# Mutations in a minibinder against UPF0342 protein CTC_01059

The target is UPF0342 protein CTC_01059 from Clostridium.

Target sequence: MNLYDKAHELARVLKDCPEVVELRNTSVKMKENEDNLKMLKDFRQLQYEAYYEQLNNEKISEETETKLNKLGSIIAMNKTVSNYLEAESRFAVIWEDLIKILNEAVDVDLSFESKK

Starting binder sequence: SLARRLRRLFLRLALRGVASDDEDLPPGPTDRVLAEGFVRYVADRRAAAGEPPLSDDEIDRLAIRFVRLRRRNYREAVAALQ

Predicted complex (target, then binder):
Amino acid sequence: MNLYDKAHELARVLKDCPEVVELRNTSVKMKENEDNLKMLKDFRQLQYEAYYEQLNNEKISEETETKLNKLGSIIAMNKTVSNYLEAESRFAVIWEDLIKILNEAVDVDLSFESKK
Amino acid sequence: SLARRLRRLFLRLALRGVASDDEDLPPGPTDRVLAEGFVRYVADRRAAAGEPPLSDDEIDRLAIRFVRLRRRNYREAVAALQ
Repeated sequence: MNLYDKAHELARVLKDCPEVVELRNTSVKMKENEDNLKMLKDFRQLQYEAYYEQLNNEKISEETETKLNKLGSIIAMNKTVSNYLEAESRFAVIWEDLIKILNEAVDVDLSFESKK
Repeated sequence: SLARRLRRLFLRLALRGVASDDEDLPPGPTDRVLAEGFVRYVADRRAAAGEPPLSDDEIDRLAIRFVRLRRRNYREAVAALQ
């Protein structure tokens, strides 16, 4: 059995799976309108601000949370941006599942570190 | 480059999965892109505040903390909808 033949078969299946197809299609649609790209960029900046606050203060400020909720509501009414974000989330799940399968098959501790 | 550094970091984490104290899965391509954006966001804030640049170790730790927090937030959000 050739490992790389099987890896290419997996890649071929992945390329055409609904989650990847949808991610690809929604990404193309996103690029067609600069206003949508700016909306996504603004949303990401607010998310980064929220993560920064959580990492430093263990909670998101009320101001940041209000901004996220407001922009999130606007995004929910924008099908192009919301479809992309949903597709991105679904793809993340598929990827996590694939990596979990591969990690379980390898099952080797290369760090040689004990848990203490 | 930052993108290359994070790609290498996340590959190492994927190979070490069993040795981790966390239940978190290894980061994926989306996690890497978003972690890169977050690290740049933090770097920009530090520069604006006149703080020193992030060291390589700080970059690695920040990227890992970001991915873990992002996944924790997803789990909590799902639980709240139930």

All structures here, and the binding outcomes drawn from them, are computed rather than measured.

Trial 1. With F66W, in helix 3, the binder is predicted to bind far more loosely than the starting design. The phenylalanine rests against target Y48 and Y51, and the tryptophan keeps both partners. Elsewhere, binder Y74 and V78 gain contacts with target A92 and V93 respectively, while binder N73 loses its hydrogen bond to target Q54. The larger ring may fit poorly beside the two tyrosines, although the contacts alone do not explain so large a loss. F66 stays.

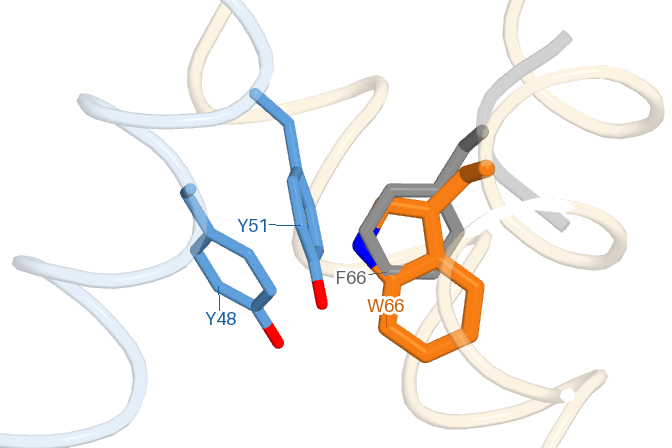
F66W beside target Y48 and Y51, with the old side chain in gray, the new one in orange and the target residues in blue. These views use one predicted model apiece and draw its polar contacts as dashes; the text counts only contacts that most of the models share.

Trial 2. As a result of L25E in a loop and Y41K in helix 2, predicted affinity falls sharply. In the starting design, binder L25 lies against target E96 and K100, and binder Y41 against target Y48, E49 and Y52. The variant cannot be placed reliably on the target, so its contacts are unknown. Both mutations exchange a good packing surface for a charge, a plausible cost, but their effects cannot be separated. Neither is kept.

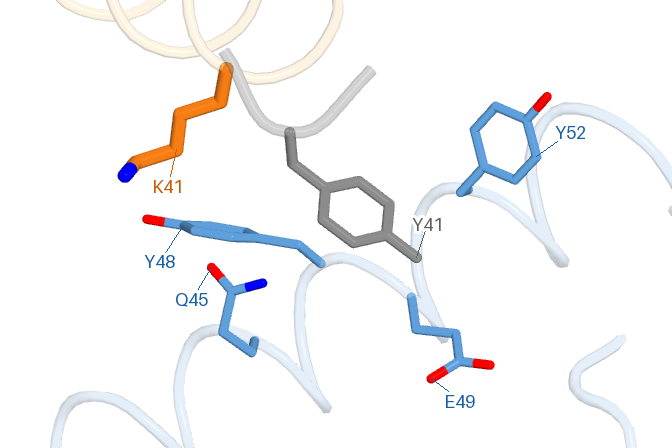
Y41K, with the variant laid onto the earlier design's pose, near target Q45, Y48, E49 and Y52.

Trial 3. The effect of Y74R, in helix 3, is to improve modelled target engagement over the starting design. The tyrosine has no consistent partner, whereas the arginine lies along target A92 and V93 and forms a salt bridge with target E96. Arginine seems suited to this patch, since its aliphatic stem can cover small nonpolar residues while its charged tip reaches the acid. Binder R71 also settles against target E96. The gain comes despite binder R70 approaching the like charge of target R44 and binder N73 losing its hydrogen bond to target Q54. Y74R is carried forward.

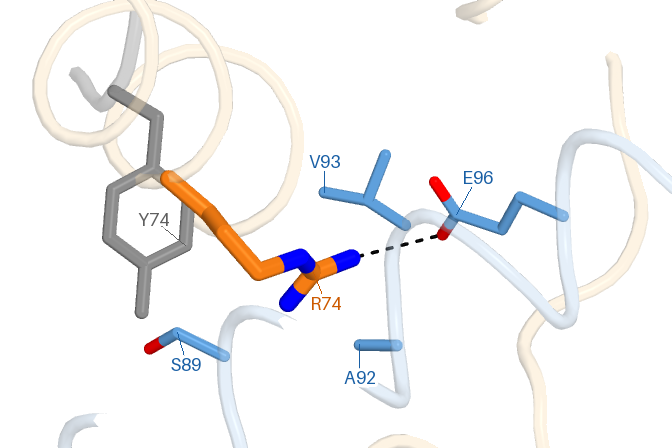
Y74R with target S89, A92, V93 and E96.

Trial 4. With L69A, in helix 3, binding is expected to be on par with the best design so far. The leucine touches target Y51, Q54 and L55, of which alanine reaches only Y51. Binder R65 trades its hydrogen bond to the backbone of target L55 for a backbone hydrogen bond with target Y51. Binder R70 loses both its contact with that tyrosine and its unfavorable closeness to target R44. Either the leucine's extra reach matters little or these changes offset one another. L69 is retained.

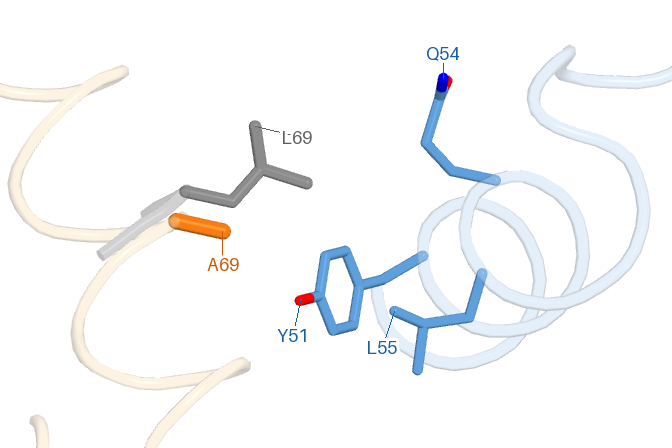
L69A with target Y51, Q54 and L55.

Trial 5. After the loop mutation V18L, predicted affinity holds. The valine only grazes target N103 and D107, while the longer leucine rests on target V106. A new nonpolar contact thus brings no evident benefit, perhaps because a loop at the margin of the interface contributes little. The mutation is not adopted.

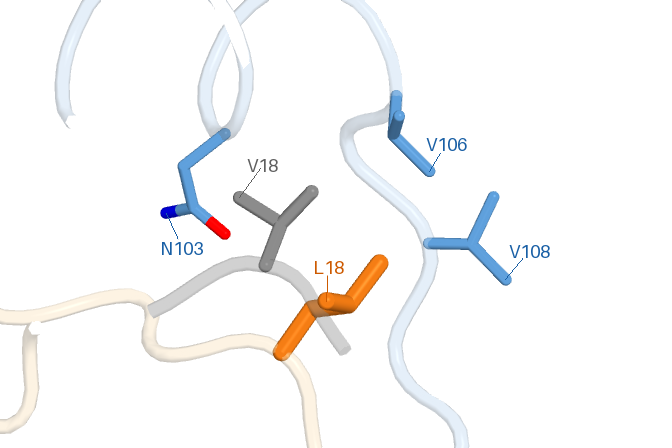
V18L, with the old binder laid onto the new pose, near target N103, V106 and V108.

Trial 6. R75H, in helix 3, leaves modelled engagement comparable to that of the best design so far. The arginine forms a salt bridge with target E96, which the shorter, mostly neutral histidine hardly reaches. Binder R71 and R74 already pair with the same glutamate, so a third positive partner may be dispensable in this design. R75 stays.

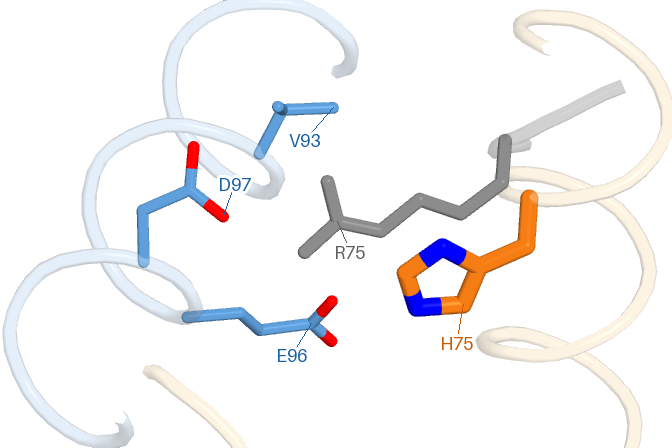
R75H with target V93, E96 and D97.

Trial 7. With T30E in helix 2 and R71H in helix 3, the binder is predicted to be looser than the best design so far. Like the threonine, the new glutamate touches target E88, but it brings two negative charges together. The histidine gives up the arginine's packing and salt bridge with target E96. The binder shifts, losing the salt bridge from its D22 to target K100 and the contact of its R74 with target A92, although its D31 no longer crowds the like charge of target E96. Repulsion and lost ion pairs are both reasonable causes, and the trial does not distinguish them. Both mutations are dropped.

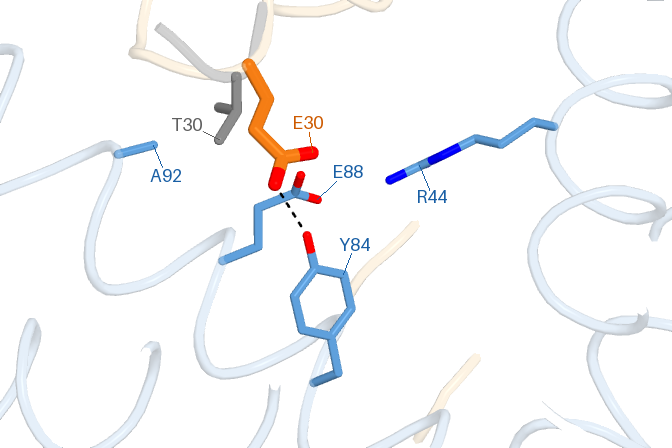
T30E with target R44, Y84, E88 and A92.

Trial 8. Following D31Q, in helix 2, computed affinity is essentially unchanged. The aspartate sits near two target acids, E88 and E96; the neutral glutamine removes that repulsion and leans on target A92. Binder T30 gains a contact with target F91, and binder N73 recovers its hydrogen bond to target Q54. However, binder R71 stops packing against target E96, and binder R74 against target A92 and V93. These gains and losses may cancel. D31 is retained.

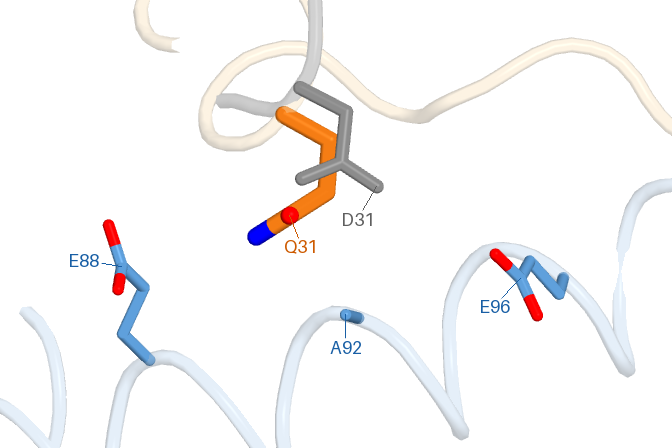
D31Q with target E88, A92 and E96.

Trial 9. Together, V18N in the loop and T30V in helix 2 improve predicted engagement relative to the best design so far. Binder residue 18 remains marginal, now just brushing target D109. At binder position 30, threonine meets only target E88, while valine also reaches F91 and A92. Binder N73 regains its hydrogen bond to target Q54, and binder R71 and R74 lose the same packing as in trial 8. Replacing a hydroxyl with a methyl beside a nonpolar patch is an attractive explanation, but neither mutation is tested alone. Both are carried forward.

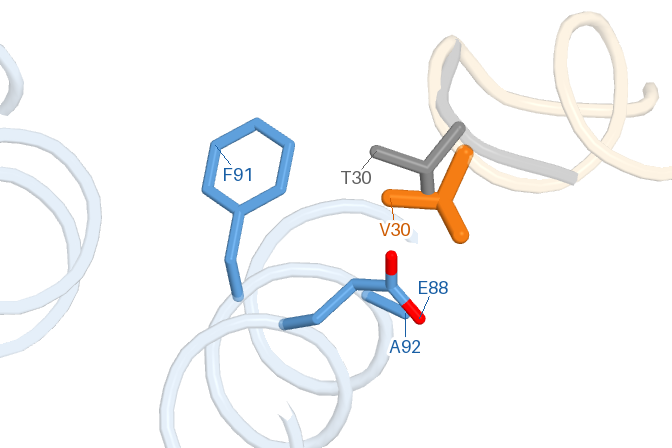
T30V with target E88, F91 and A92.

Trial 10. With P26A in the loop and R65V in helix 3, binding is expected to be looser than in the best design so far. The alanine keeps the proline's contact with target I99 and adds target E96. The arginine lies against target L55 and hydrogen bonds to its backbone, whereas valine scarcely touches it. Binder A14 and P27 gain backbone hydrogen bonds to target N103 and W95, but binder D22 and L25 lose target K100, and binder V30 loses target A92. A more flexible loop, the missing arginine contacts or both could be responsible. Neither mutation is kept.

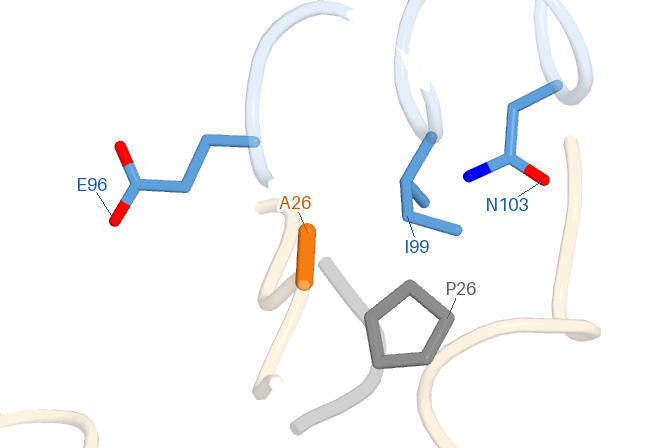
P26A with target E96, I99 and N103.

Trial 11. As a result of R5P in helix 1 and L34Q in helix 2, predicted affinity increases. Binder residue 5 makes no lasting target contact in either form. At binder position 34, the backbone hydrogen bond to target Y48 persists, while the leucine's packing against target R44 gives way to a hydrogen bond from glutamine to target E88. A neutral amide plausibly suits these charged surroundings better than a hydrocarbon. Yet the binder also shifts, and proline can disturb a helix and act indirectly, so the credit belongs to the pair. Both mutations are carried forward.

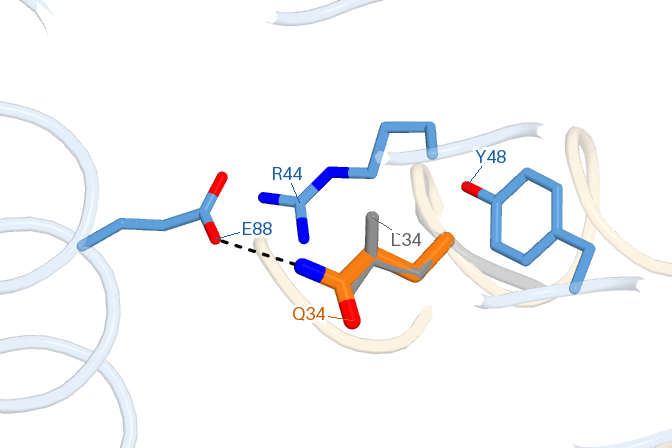
L34Q with target R44, Y48 and E88.

Trial 12. The effect of R75W, in helix 3, is reduced modelled engagement relative to the best design so far. The arginine now forms salt bridges with both target E96 and D97, though it lies near the like charge of target K100. Tryptophan finds no stable partner, and the binder moves. Since histidine is tolerated here in trial 6, loss of charge may not be the whole explanation: the bulky ring may be hard to accommodate, or the arginine may matter more in the present pose. R75 stays.

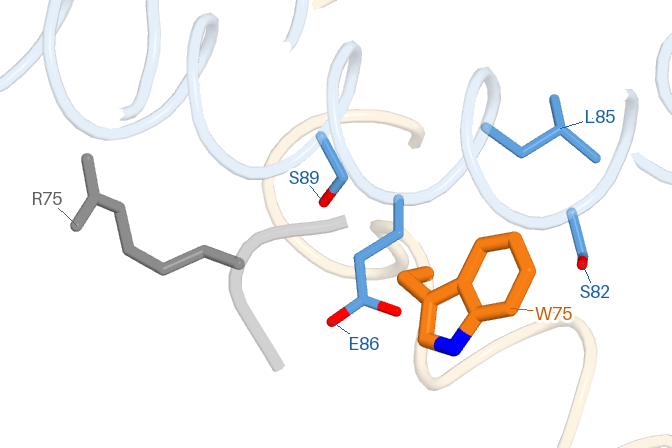
R75W, with the old binder laid onto the new pose, near target S82, L85, E86 and S89.

Trial 13. With the loop mutations A19T and E51K, the binder is predicted to be far looser than the best design so far. Binder residue 19 has no regular target partner before or after. Binder E51 skims target Y52, and the lysine that replaces it forms a salt bridge with target E49. The pose changes, and binder P29 loses its contact with target F91. The local contacts do not account for the size of the decline, and a new ion pair evidently need not improve the complex as a whole. Both mutations are dropped.

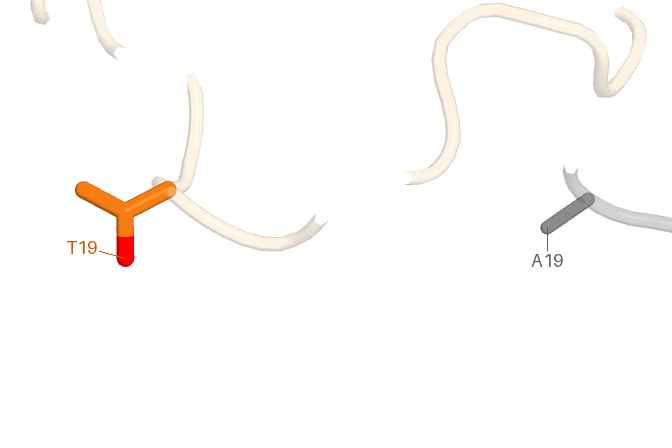
A19T, with the old binder laid onto the new pose and no target residue close enough to be drawn.

Trial 14. As a result of V42W, in helix 2, computed affinity drops steeply. The valine sits against target Y52. Tryptophan touches that residue and target L55 and N56 as well, but the binder is displaced. The likely reading is that this site fits a compact side chain, and that a large ring makes its extra contacts at the expense of the surrounding fit. V42 is retained.

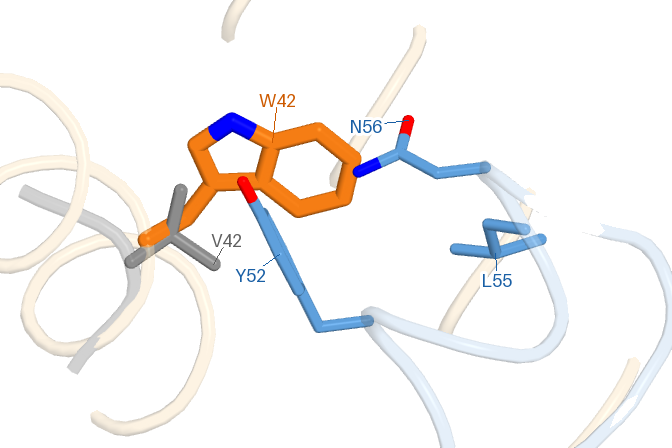
V42W with target Y52, L55 and N56.

Trial 15. R45Y, in helix 2, greatly reduces predicted engagement relative to the best design so far. The arginine lies across target E49 and Y52 and forms a salt bridge with the glutamate. No dependable arrangement emerges for the variant, so the tyrosine's contacts cannot be described. Tyrosine has neither the charge nor the flexibility of arginine, and either could matter here. R45 stays.

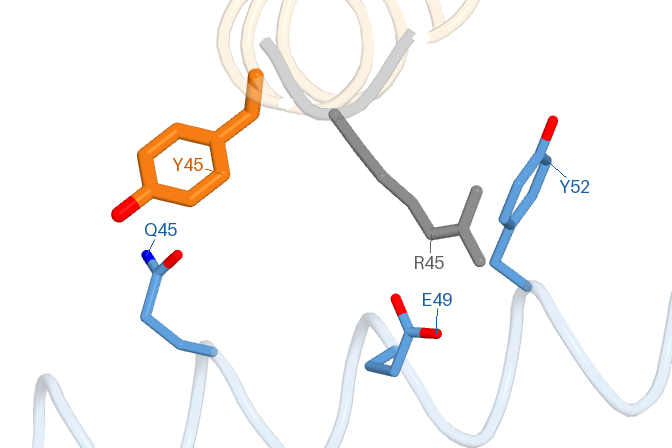
R45Y, with the variant laid onto the earlier design's pose, near target Q45, E49 and Y52.

Trial 16. With D22Y in the loop and V78L in helix 3, binding is expected to be on par with the best design so far. The aspartate by now only brushes target K100, whereas tyrosine lies against target E96, D97 and K100 and hydrogen bonds to D97. The leucine keeps the valine's partners, target S89, R90 and V93. The added loop contacts yield no net gain, although opposing effects of the two mutations cannot be excluded. Neither is adopted.

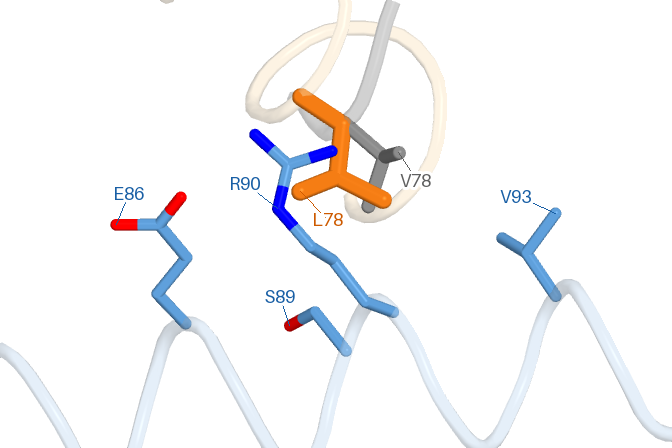
V78L with target E86, S89, R90 and V93.

The best design overall is that of trial 11. It carries R5P, V18N, T30V, L34Q and Y74R, and is predicted to bind far better than the starting design, through a confidently modelled interface.

Final binder sequence: SLARPLRRLFLRLALRGNASDDEDLPPGPVDRVQAEGFVRYVADRRAAAGEPPLSDDEIDRLAIRFVRLRRRNRREAVAALQ

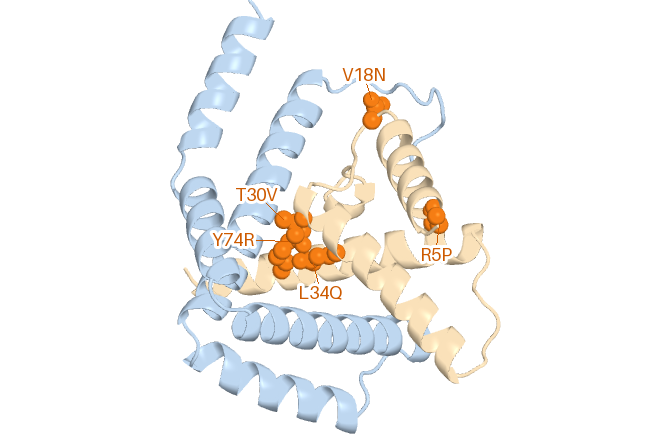
The whole final complex, with the target in pale blue, the binder in pale orange and the side chains that differ from the start as orange spheres.

The predictions favor a binder that covers two helical surfaces of this target. The first, built around target Y48, Y51, Y52 and L55, is met by the binder's aromatic F38, Y41 and F66, its compact V42, and its L62 and R65. Beside them, binder R45 pairs with target E49. The existing side chains are preferred here: tryptophan at binder position 42 or 66 and tyrosine at 45 each carry a large predicted cost, whereas position 69 tolerates alanine.

On the second surface, target F91, A92, V93 and W95 lie among the acids E88, E96 and D97. The clearest preference is for arginine at binder position 74, which combines packing with a salt bridge, alongside binder R71 and R75. A small nonpolar residue at binder position 30 and a neutral hydrogen-bonding one at 34 also appear favorable, though each is tested only with a second mutation. The predictions argue against tryptophan at binder position 75 and, on paired evidence, against adding an acid beside target E88 while removing binder R71. Extra contacts from the binder's loops bring no evident gain, so preserving the fit of helices 2 and 3 appears to matter more than enlarging the interface.